# Minibinder mutations against an archaeal pilus assembly protein

The target was a pilus assembly protein from Archaea.

Target sequence: MYADTDFFLALLKKNDWLKRNAERIYKNYKNEMWTSGLTLNELILISYREGNDPIEIVEKASRLIEIREPIIGTEGYLSACYLMKKYDMTPFDALHAVYCGKDAIISSDKKYDEIGLKRIKLEEK

Starting minibinder: NKSQKEEAKEMFKDFKKYLKSKKAPKELLDFVDDYEKELDKIDDEEEAKELAGLFLREIPQAAQEYQ

The predicted pose of the binder on its target:
Amino acid sequence: MYADTDFFLALLKKNDWLKRNAERIYKNYKNEMWTSGLTLNELILISYREGNDPIEIVEKASRLIEIREPIIGTEGYLSACYLMKKYDMTPFDALHAVYCGKDAIISSDKKYDEIGLKRIKLEEK
Amino acid sequence: NKSQKEEAKEMFKDFKKYLKSKKAPKELLDFVDDYEKELDKIDDEEEAKELAGLFLREIPQAAQEYQ
Repeated sequence: MYADTDFFLALLKKNDWLKRNAERIYKNYKNEMWTSGLTLNELILISYREGNDPIEIVEKASRLIEIREPIIGTEGYLSACYLMKKYDMTPFDALHAVYCGKDAIISSDKKYDEIGLKRIKLEEK
Repeated sequence: NKSQKEEAKEMFKDFKKYLKSKKAPKELLDFVDDYEKELDKIDDEEEAKELAGLFLREIPQAAQEYQ
């Protein structure tokens, strides 16, 4: 199961409204979870914008969930561009979908449902 | 506005044109052809949208596999 950045934010931020749901999903599925370096890149950008320590965030994230680095190639980036244009996805969401591939995604973003991704719904109990 | 089937047809054609320009192996072009054939069987808007979405998520792995 692929976890997007929203899942990590829900786990790591003190006052995230999805924290209880994220903790439940993590307890049940932590040995089946993975994410890509794209999630780390997004967490670094968020920490930079918010003035948080990116070293601490990256270290914590890497200890929680397996980081994989699948090679998506130019084809992957082109696929993401089509997802952005055709489905009005943001760049990071489109790239998460490409890295996720055929796997299920753990996310609160309903946009993934529109492209036929199996979603473990972070917003639901 | 174009139907989801028409949108997917254009996307497959354009992606295939790109792959040809990069001299992609026959197996990768056949992968796209298989999606085009599957799309021809679909008349439902949501099914066409989901097939296009599946293609976009699978083509990167196929490209790595056939290189």

All structures and effects on binding described here were computed, not measured.

## The surface around target Tyr82 and Glu75

The first mutant, L29K/A52L/L56I, was predicted to bind worse than the starting design. Binder Leu29, in helix 2, had made no lasting target contact. In helix 3, Ala52 had grazed target Tyr87, while Leu56 had rested against Ser79, Tyr82 and Leu83. The mutant could not be placed reliably, so the loss could not be traced to any one mutation.

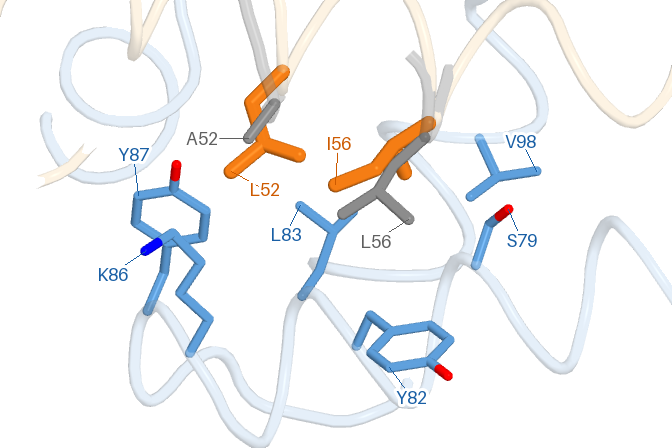
L56I and A52L near target Ser79, Tyr82, Leu83 and Tyr87, with old side chains in gray, new ones in orange and target residues in blue. In every panel, a dashed line is a polar contact in that particular model; a bond that most other predictions lack is treated as absent in the text.

With M11I, in helix 1, computed binding went up sharply. Methionine had reached only target Tyr82, whereas isoleucine also met Lys86 and Tyr87. Elsewhere, binder Glu10 formed a salt bridge with target Lys86, Ala52 settled against Tyr87, and Pro60 reached Glu75. A compact, less flexible hydrophobic side chain may have let the helices seat better. This mutant became the best design so far.

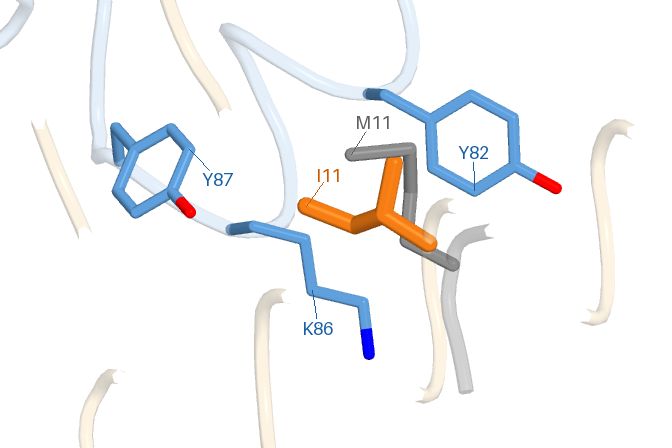
M11I beside target Tyr82, Lys86 and Tyr87.

L19F, farther along helix 1, left computed binding essentially unchanged. Leucine and phenylalanine both only brushed target Glu75, so the ring had little surface to cover. Binder Asp14 gained a hydrogen bond to target Tyr82 and Ile59 reached Glu75, but Phe15 and Pro60 lost their contact with Glu75. Leu19 was retained.

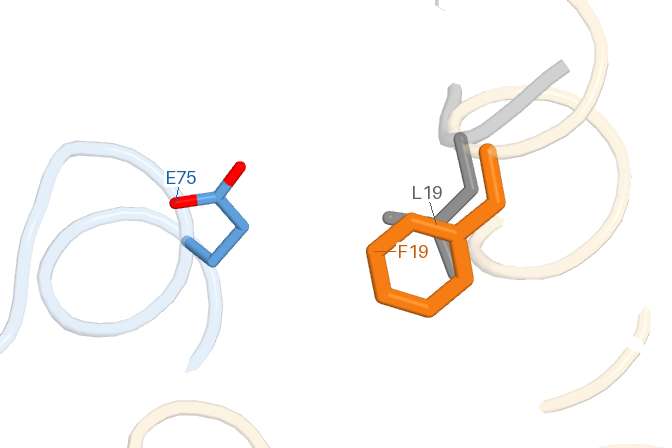
L19F beside target Glu75.

## Helix 3 across the target face

E50Y was predicted to destabilize the complex severely. Tyrosine lay against the target's loop residue Gly116 just as glutamate had, while binder Ala52 lost contact with target Tyr87. The bulky ring may have displaced this part of helix 3, although the small change in contacts did not explain so large an effect.

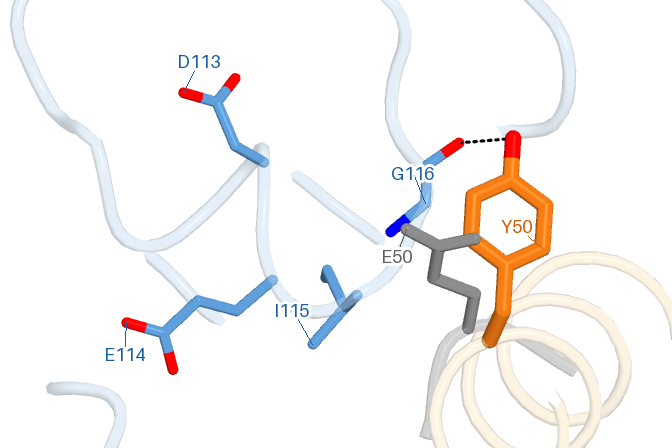
E50Y beside target Asp113, Glu114, Ile115 and Gly116.

The triple mutant R57F/E58K/P60L came out far behind in the prediction, with no dependable binding geometry. Binder Arg57 had lain along target Ala97, Gly101 and Leu117 and hydrogen-bonded to the Gly101 backbone, which a phenylalanine side chain cannot do. E58K put a positive charge where glutamate had touched target Lys102, and P60L enlarged a residue fitted against Glu75, Gly76 and Val98. Any of these could have contributed.

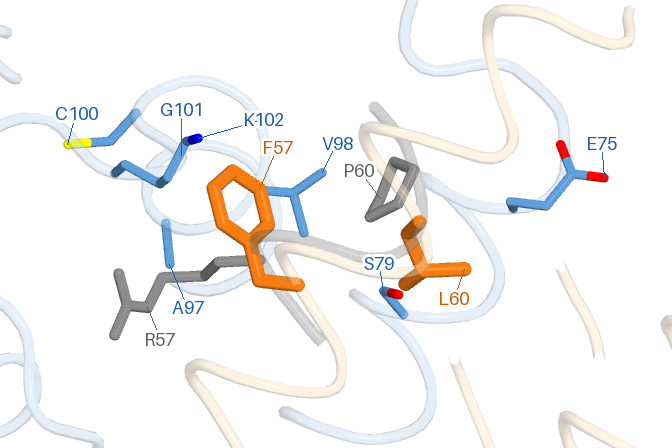
R57F and P60L laid onto the earlier design's pose, near target Glu75, Ala97, Val98 and Gly101.

When L56I was made alone, the modelled interface deteriorated markedly. Isoleucine kept leucine's backbone hydrogen bond to target Ser79 and its contacts with Ser79 and Leu83, but no longer reached Tyr82. Binder Glu50, Ala52 and Arg57 also lost contact with target Gly116, Tyr87 and Ala97, respectively. Because the two side chains are isomers, shape was the likely cause: branching next to the backbone seemed to fit poorly here.

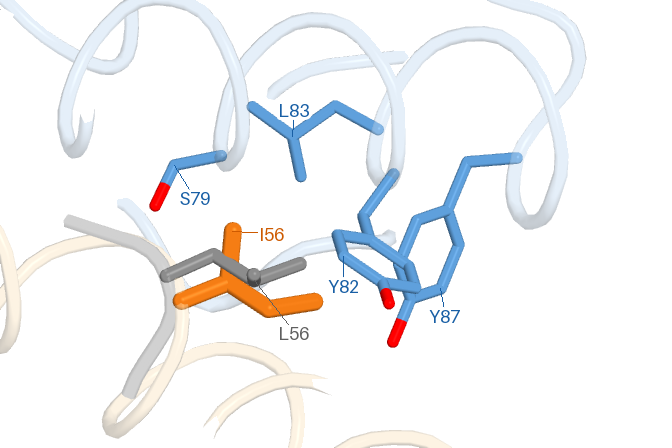
L56I among target Ser79, Tyr82, Leu83 and Tyr87.

## The target helix from Glu75 to Tyr87

I11V was predicted to bind about as well as the best design so far. The shorter valine kept target Tyr82 but gave up Lys86 and Tyr87, while binder Asp14 picked up Tyr82 and Leu56 picked up Tyr87. This suggested that the advantage over methionine came from a compact, branched shape more than from isoleucine's extra contacts. Ile11 stayed.

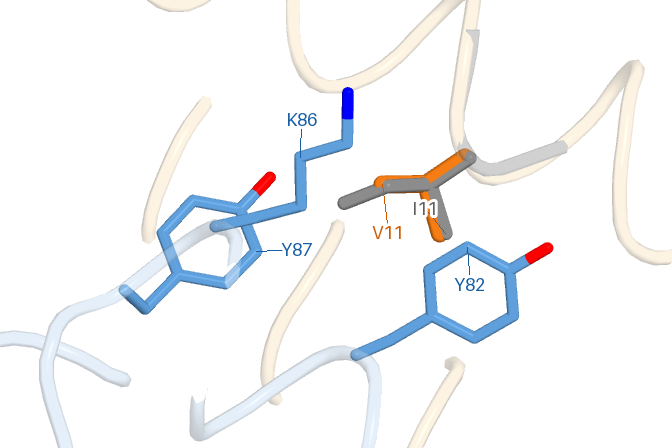
I11V beside target Tyr82, Lys86 and Tyr87.

For I11K/F15Y/A63E, computed binding went down steeply and the binder's placement became uncertain. Lysine brought a positive charge to the position that had touched target Lys86. Tyrosine added a hydroxyl to the helix 1 ring that had covered target Glu75, Leu78, Ser79 and Tyr82, and glutamate replaced a helix 3 alanine lying against the acidic Glu75. Charge repulsion was plausible, but the mutations were not tested separately.

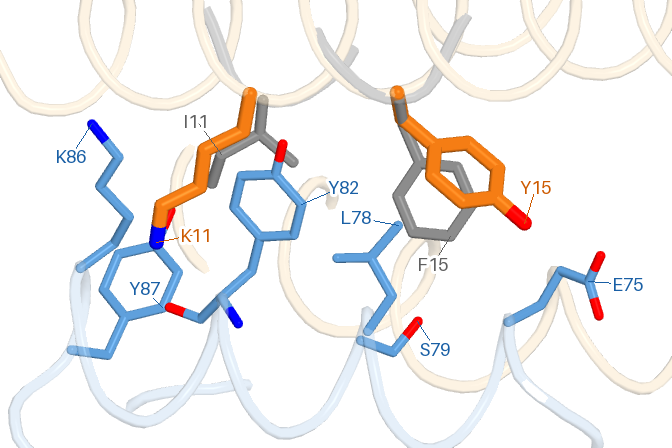
F15Y and I11K laid onto the earlier design's pose, near target Glu75, Leu78, Tyr82 and Lys86.

L19K/L56H/P60S was also predicted to bind much worse, and gave no trustworthy model of the complex. Binder Leu19 had been peripheral, but Leu56 had sat among target Ser79, Tyr82 and Leu83, and Pro60 against Glu75, Gly76 and Val98. More polar residues at the latter two sites may have weakened the nonpolar packing, though their separate effects were unknown.

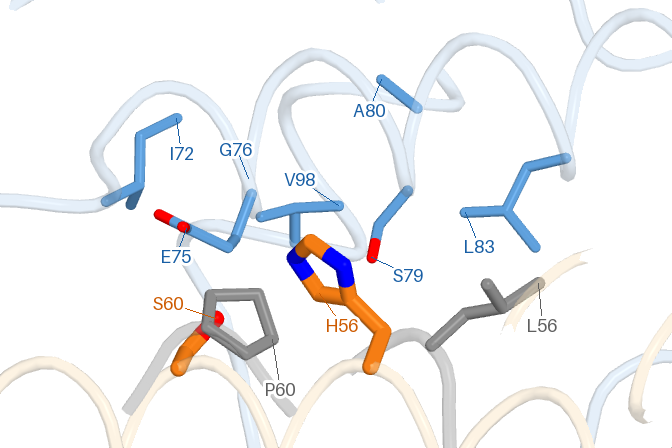
L56H and P60S laid onto the earlier design's pose, near target Gly76, Ser79, Leu83 and Val98.

## The rim at target Lys86, Tyr87 and Glu114

K49Y, in helix 3, was predicted to destabilize the complex greatly. Lysine had lain against target Tyr87 and formed a salt bridge with Glu114. Tyrosine stayed on Tyr87 and made hydrogen bonds to it and to the Lys86 backbone, but left Glu114 entirely. Binder Ile11 and Ala52 also lost Tyr87, although Gly53 gained a backbone hydrogen bond to it. The new bonds apparently did not make up for the lost charge pair and disturbed packing.

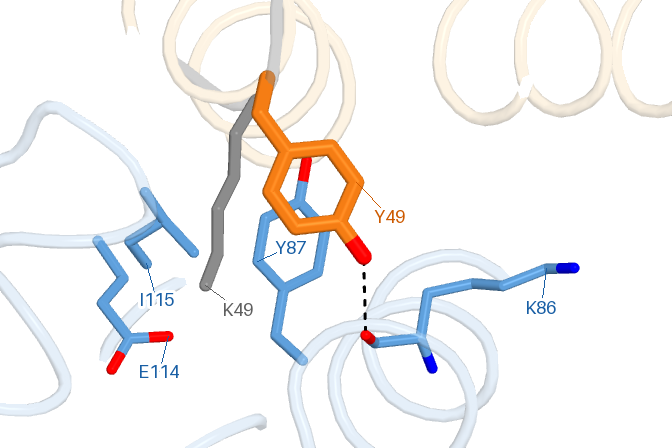
K49Y among target Lys86, Tyr87, Glu114 and Ile115.

The modelled interface deteriorated badly with I11F/K49R/E58G, for which no convincing arrangement emerged. Phenylalanine added bulk where binder Ile11 had fitted against target Tyr82, Lys86 and Tyr87. Glycine removed the side chain that had touched target Lys102 and may have loosened helix 3. Arginine preserved the charge that had paired with target Glu114, making it the most conservative of the three mutations.

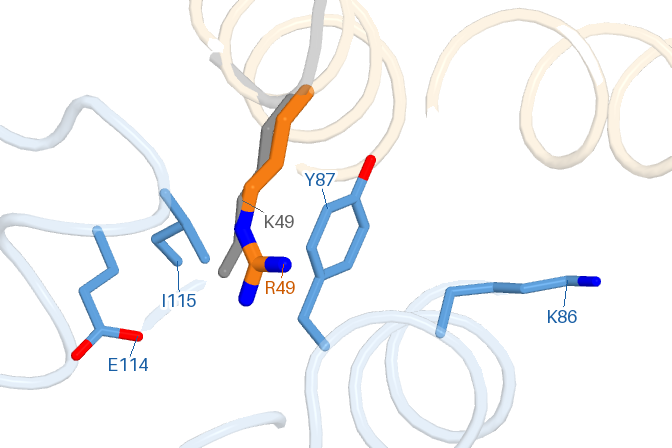
K49R among target Lys86, Tyr87, Glu114 and Ile115.

E50N made no appreciable difference to computed binding and was not kept. Asparagine maintained the contact with target Gly116 and added a hydrogen bond to its backbone. The binder thus seemed not to need a negative charge here, and accommodated a small polar residue more readily than tyrosine.

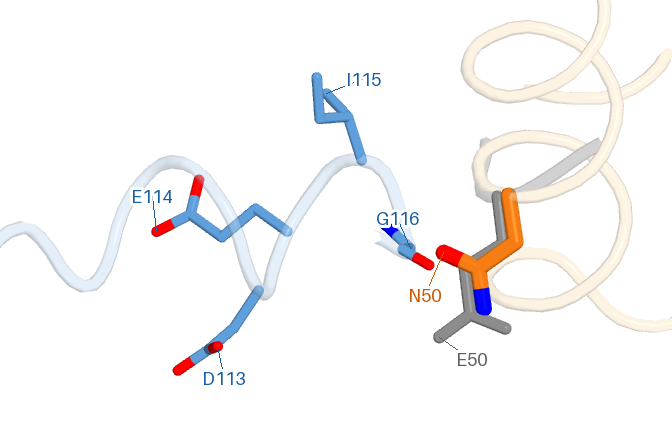
E50N beside target Asp113, Glu114, Ile115 and Gly116.

The charge reversal E7K, early in helix 1, came out roughly level in the prediction. Glutamate had formed a salt bridge with target Lys86, whereas lysine only skimmed Lys86 and Tyr87. That bridge appeared dispensable, perhaps because binder Glu10 also paired with Lys86. Glu7 remained in place.

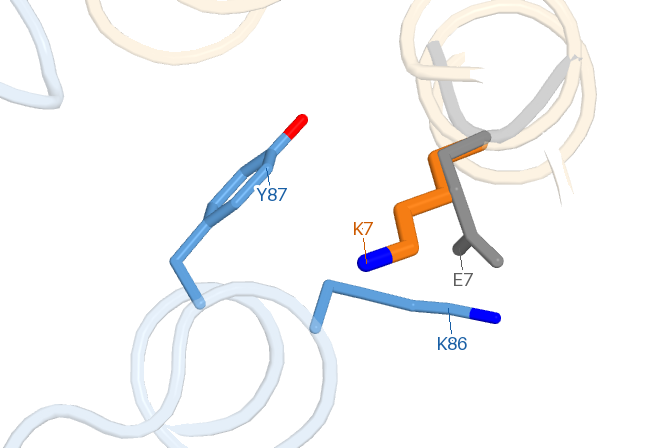
E7K beside target Lys86 and Tyr87.

## Helices 1 and 3 from target Glu75 to Gly116

Computed binding went down heavily with L19R/K49R/L56F, and the complex could not be modelled with confidence. Arginine replaced a binder leucine at the fringe of target Glu75 and the lysine paired with Glu114. Phenylalanine had to occupy Leu56's place among target Ser79, Tyr82 and Leu83. Given that site's sensitivity to isoleucine, crowding was a reasonable but untested explanation.

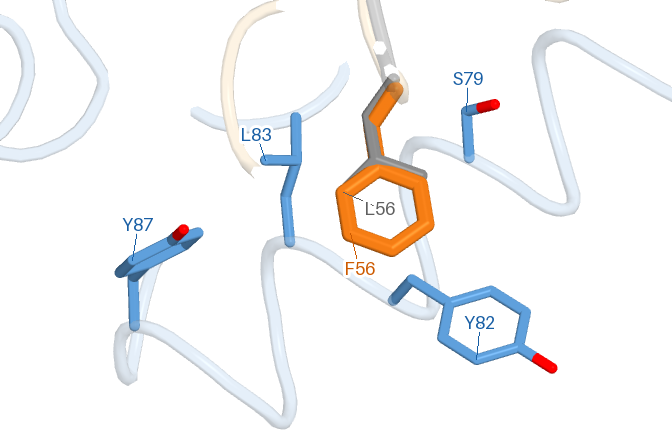
L56F among target Ser79, Tyr82, Leu83 and Tyr87.

F15D/K49Y/E50Y fell far behind the best design so far in the prediction and lacked a reliable placement. It combined two tyrosines, each unfavorable alone, facing target Tyr87 and Gly116. Aspartate also removed the binder ring covering target Leu78 and Tyr82 and put a negative charge near Glu75. Its own cost could not be separated from theirs.

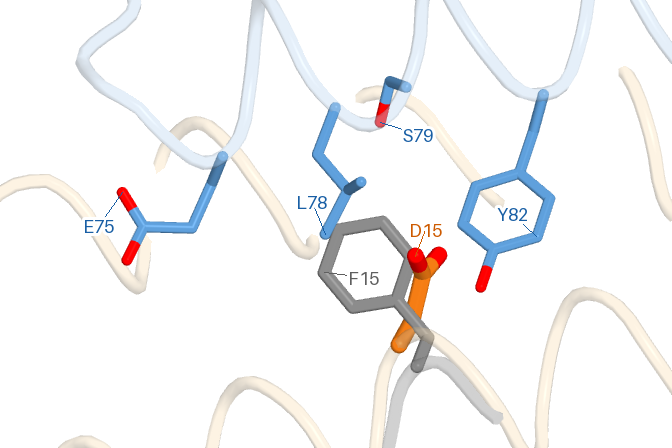
F15D laid onto the earlier design's pose, near target Glu75, Leu78, Ser79 and Tyr82.

K49L was predicted to bind worse, though the drop was smaller than with tyrosine. Leucine kept the contact with target Tyr87 and reached Ile115, but lost Glu114 and its salt bridge. Both uncharged replacements therefore suggested that this position benefited from a long, basic side chain able to span Tyr87 and Glu114.

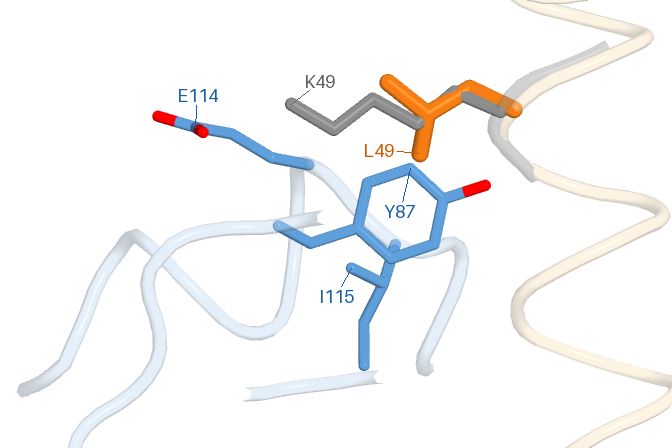
K49L among target Tyr87, Glu114 and Ile115.

With F15W/K49R/E50K, the modelled interface improved. Tryptophan covered the same target residues as phenylalanine (Glu75, Leu78, Ser79 and Tyr82) with a broader ring, and binder Tyr18 gained a hydrogen bond to Glu75. Arg49 still spanned target Tyr87 and Glu114, exchanging the salt bridge for a hydrogen bond to the Glu114 backbone. Lys50 stayed against target Gly116, where a positive charge may have suited the nearby Asp113 and Glu114. No mutation could be credited individually, and all three were carried forward in the new best design so far.

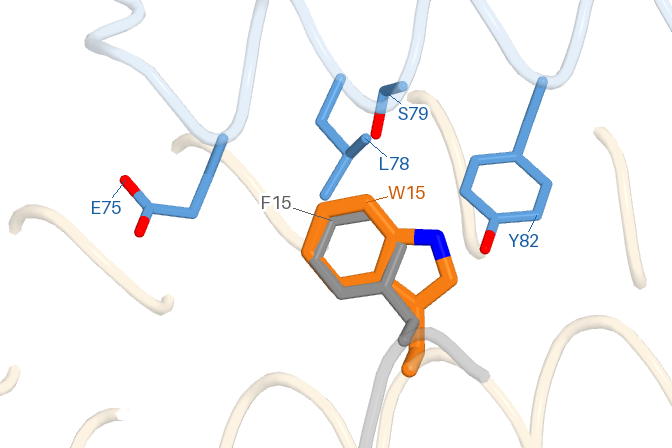
F15W among target Glu75, Leu78, Ser79 and Tyr82.

Y18F/K50E/L56N was predicted to destabilize that complex strongly, leaving the binder without a well-defined position. Binder Tyr18, in helix 1, had touched target Glu75 and Leu78, and phenylalanine lacked its hydroxyl for bonding to Glu75. K50E restored the original acid beside target Gly116, while L56N put a polar amide against Tyr82 and Leu83. The last was a likely contributor, but was not isolated.

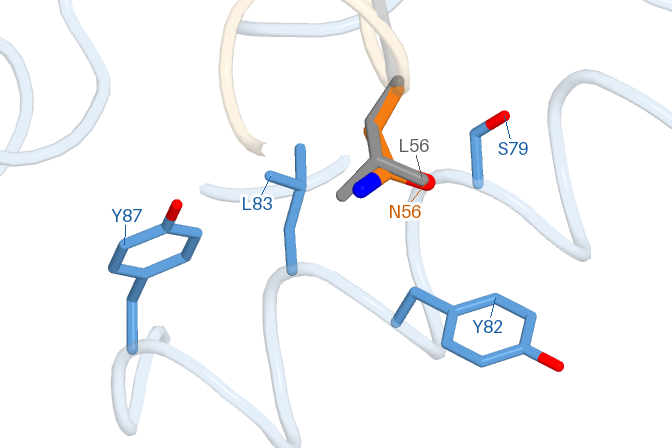
L56N among target Ser79, Tyr82, Leu83 and Tyr87.

## The complex and the target's preferences

The best design overall carried M11I/F15W/K49R/E50K. It had a confidently modelled interface and was predicted to bind far better than the starting design.

Final minibinder: NKSQKEEAKEIFKDWKKYLKSKKAPKELLDFVDDYEKELDKIDDEEEARKLAGLFLREIPQAAQEYQ

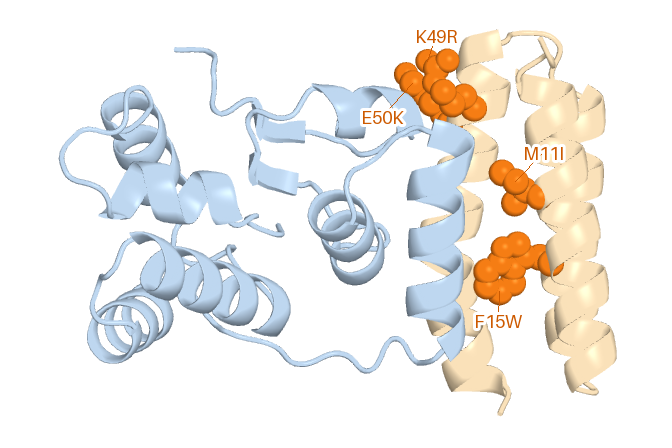
The whole final complex, with the target in pale blue, the binder in pale orange and side chains that differ from the start as orange spheres.

The predictions favored closely fitted hydrophobic side chains from binder helices 1 and 3 around target Leu78, Tyr82, Leu83 and Tyr87. Binder position 11 did best with isoleucine or valine, and position 56 with leucine, for which even isoleucine was a poor substitute. Position 15 suited a large aromatic ring, with tryptophan supported only in combination.

Toward target Glu114 and Gly116, the predictions favored lysine or arginine at binder position 49 and a polar, nonaromatic residue at 50. Binder Tyr18, Arg57, Glu58, Pro60 and Ala63 completed the interface along target Glu75 and the stretch from Ala97 to Lys102, but were changed only in combinations, so their individual importance remained uncertain. Positions 7 and 19 each tolerated a substitution without gain.

The clearest things to avoid, by these predictions, were tyrosine at binder position 49 or 50, loss of the positive charge at 49, and replacement of Leu56, which lowered computed binding in every mutant that included it.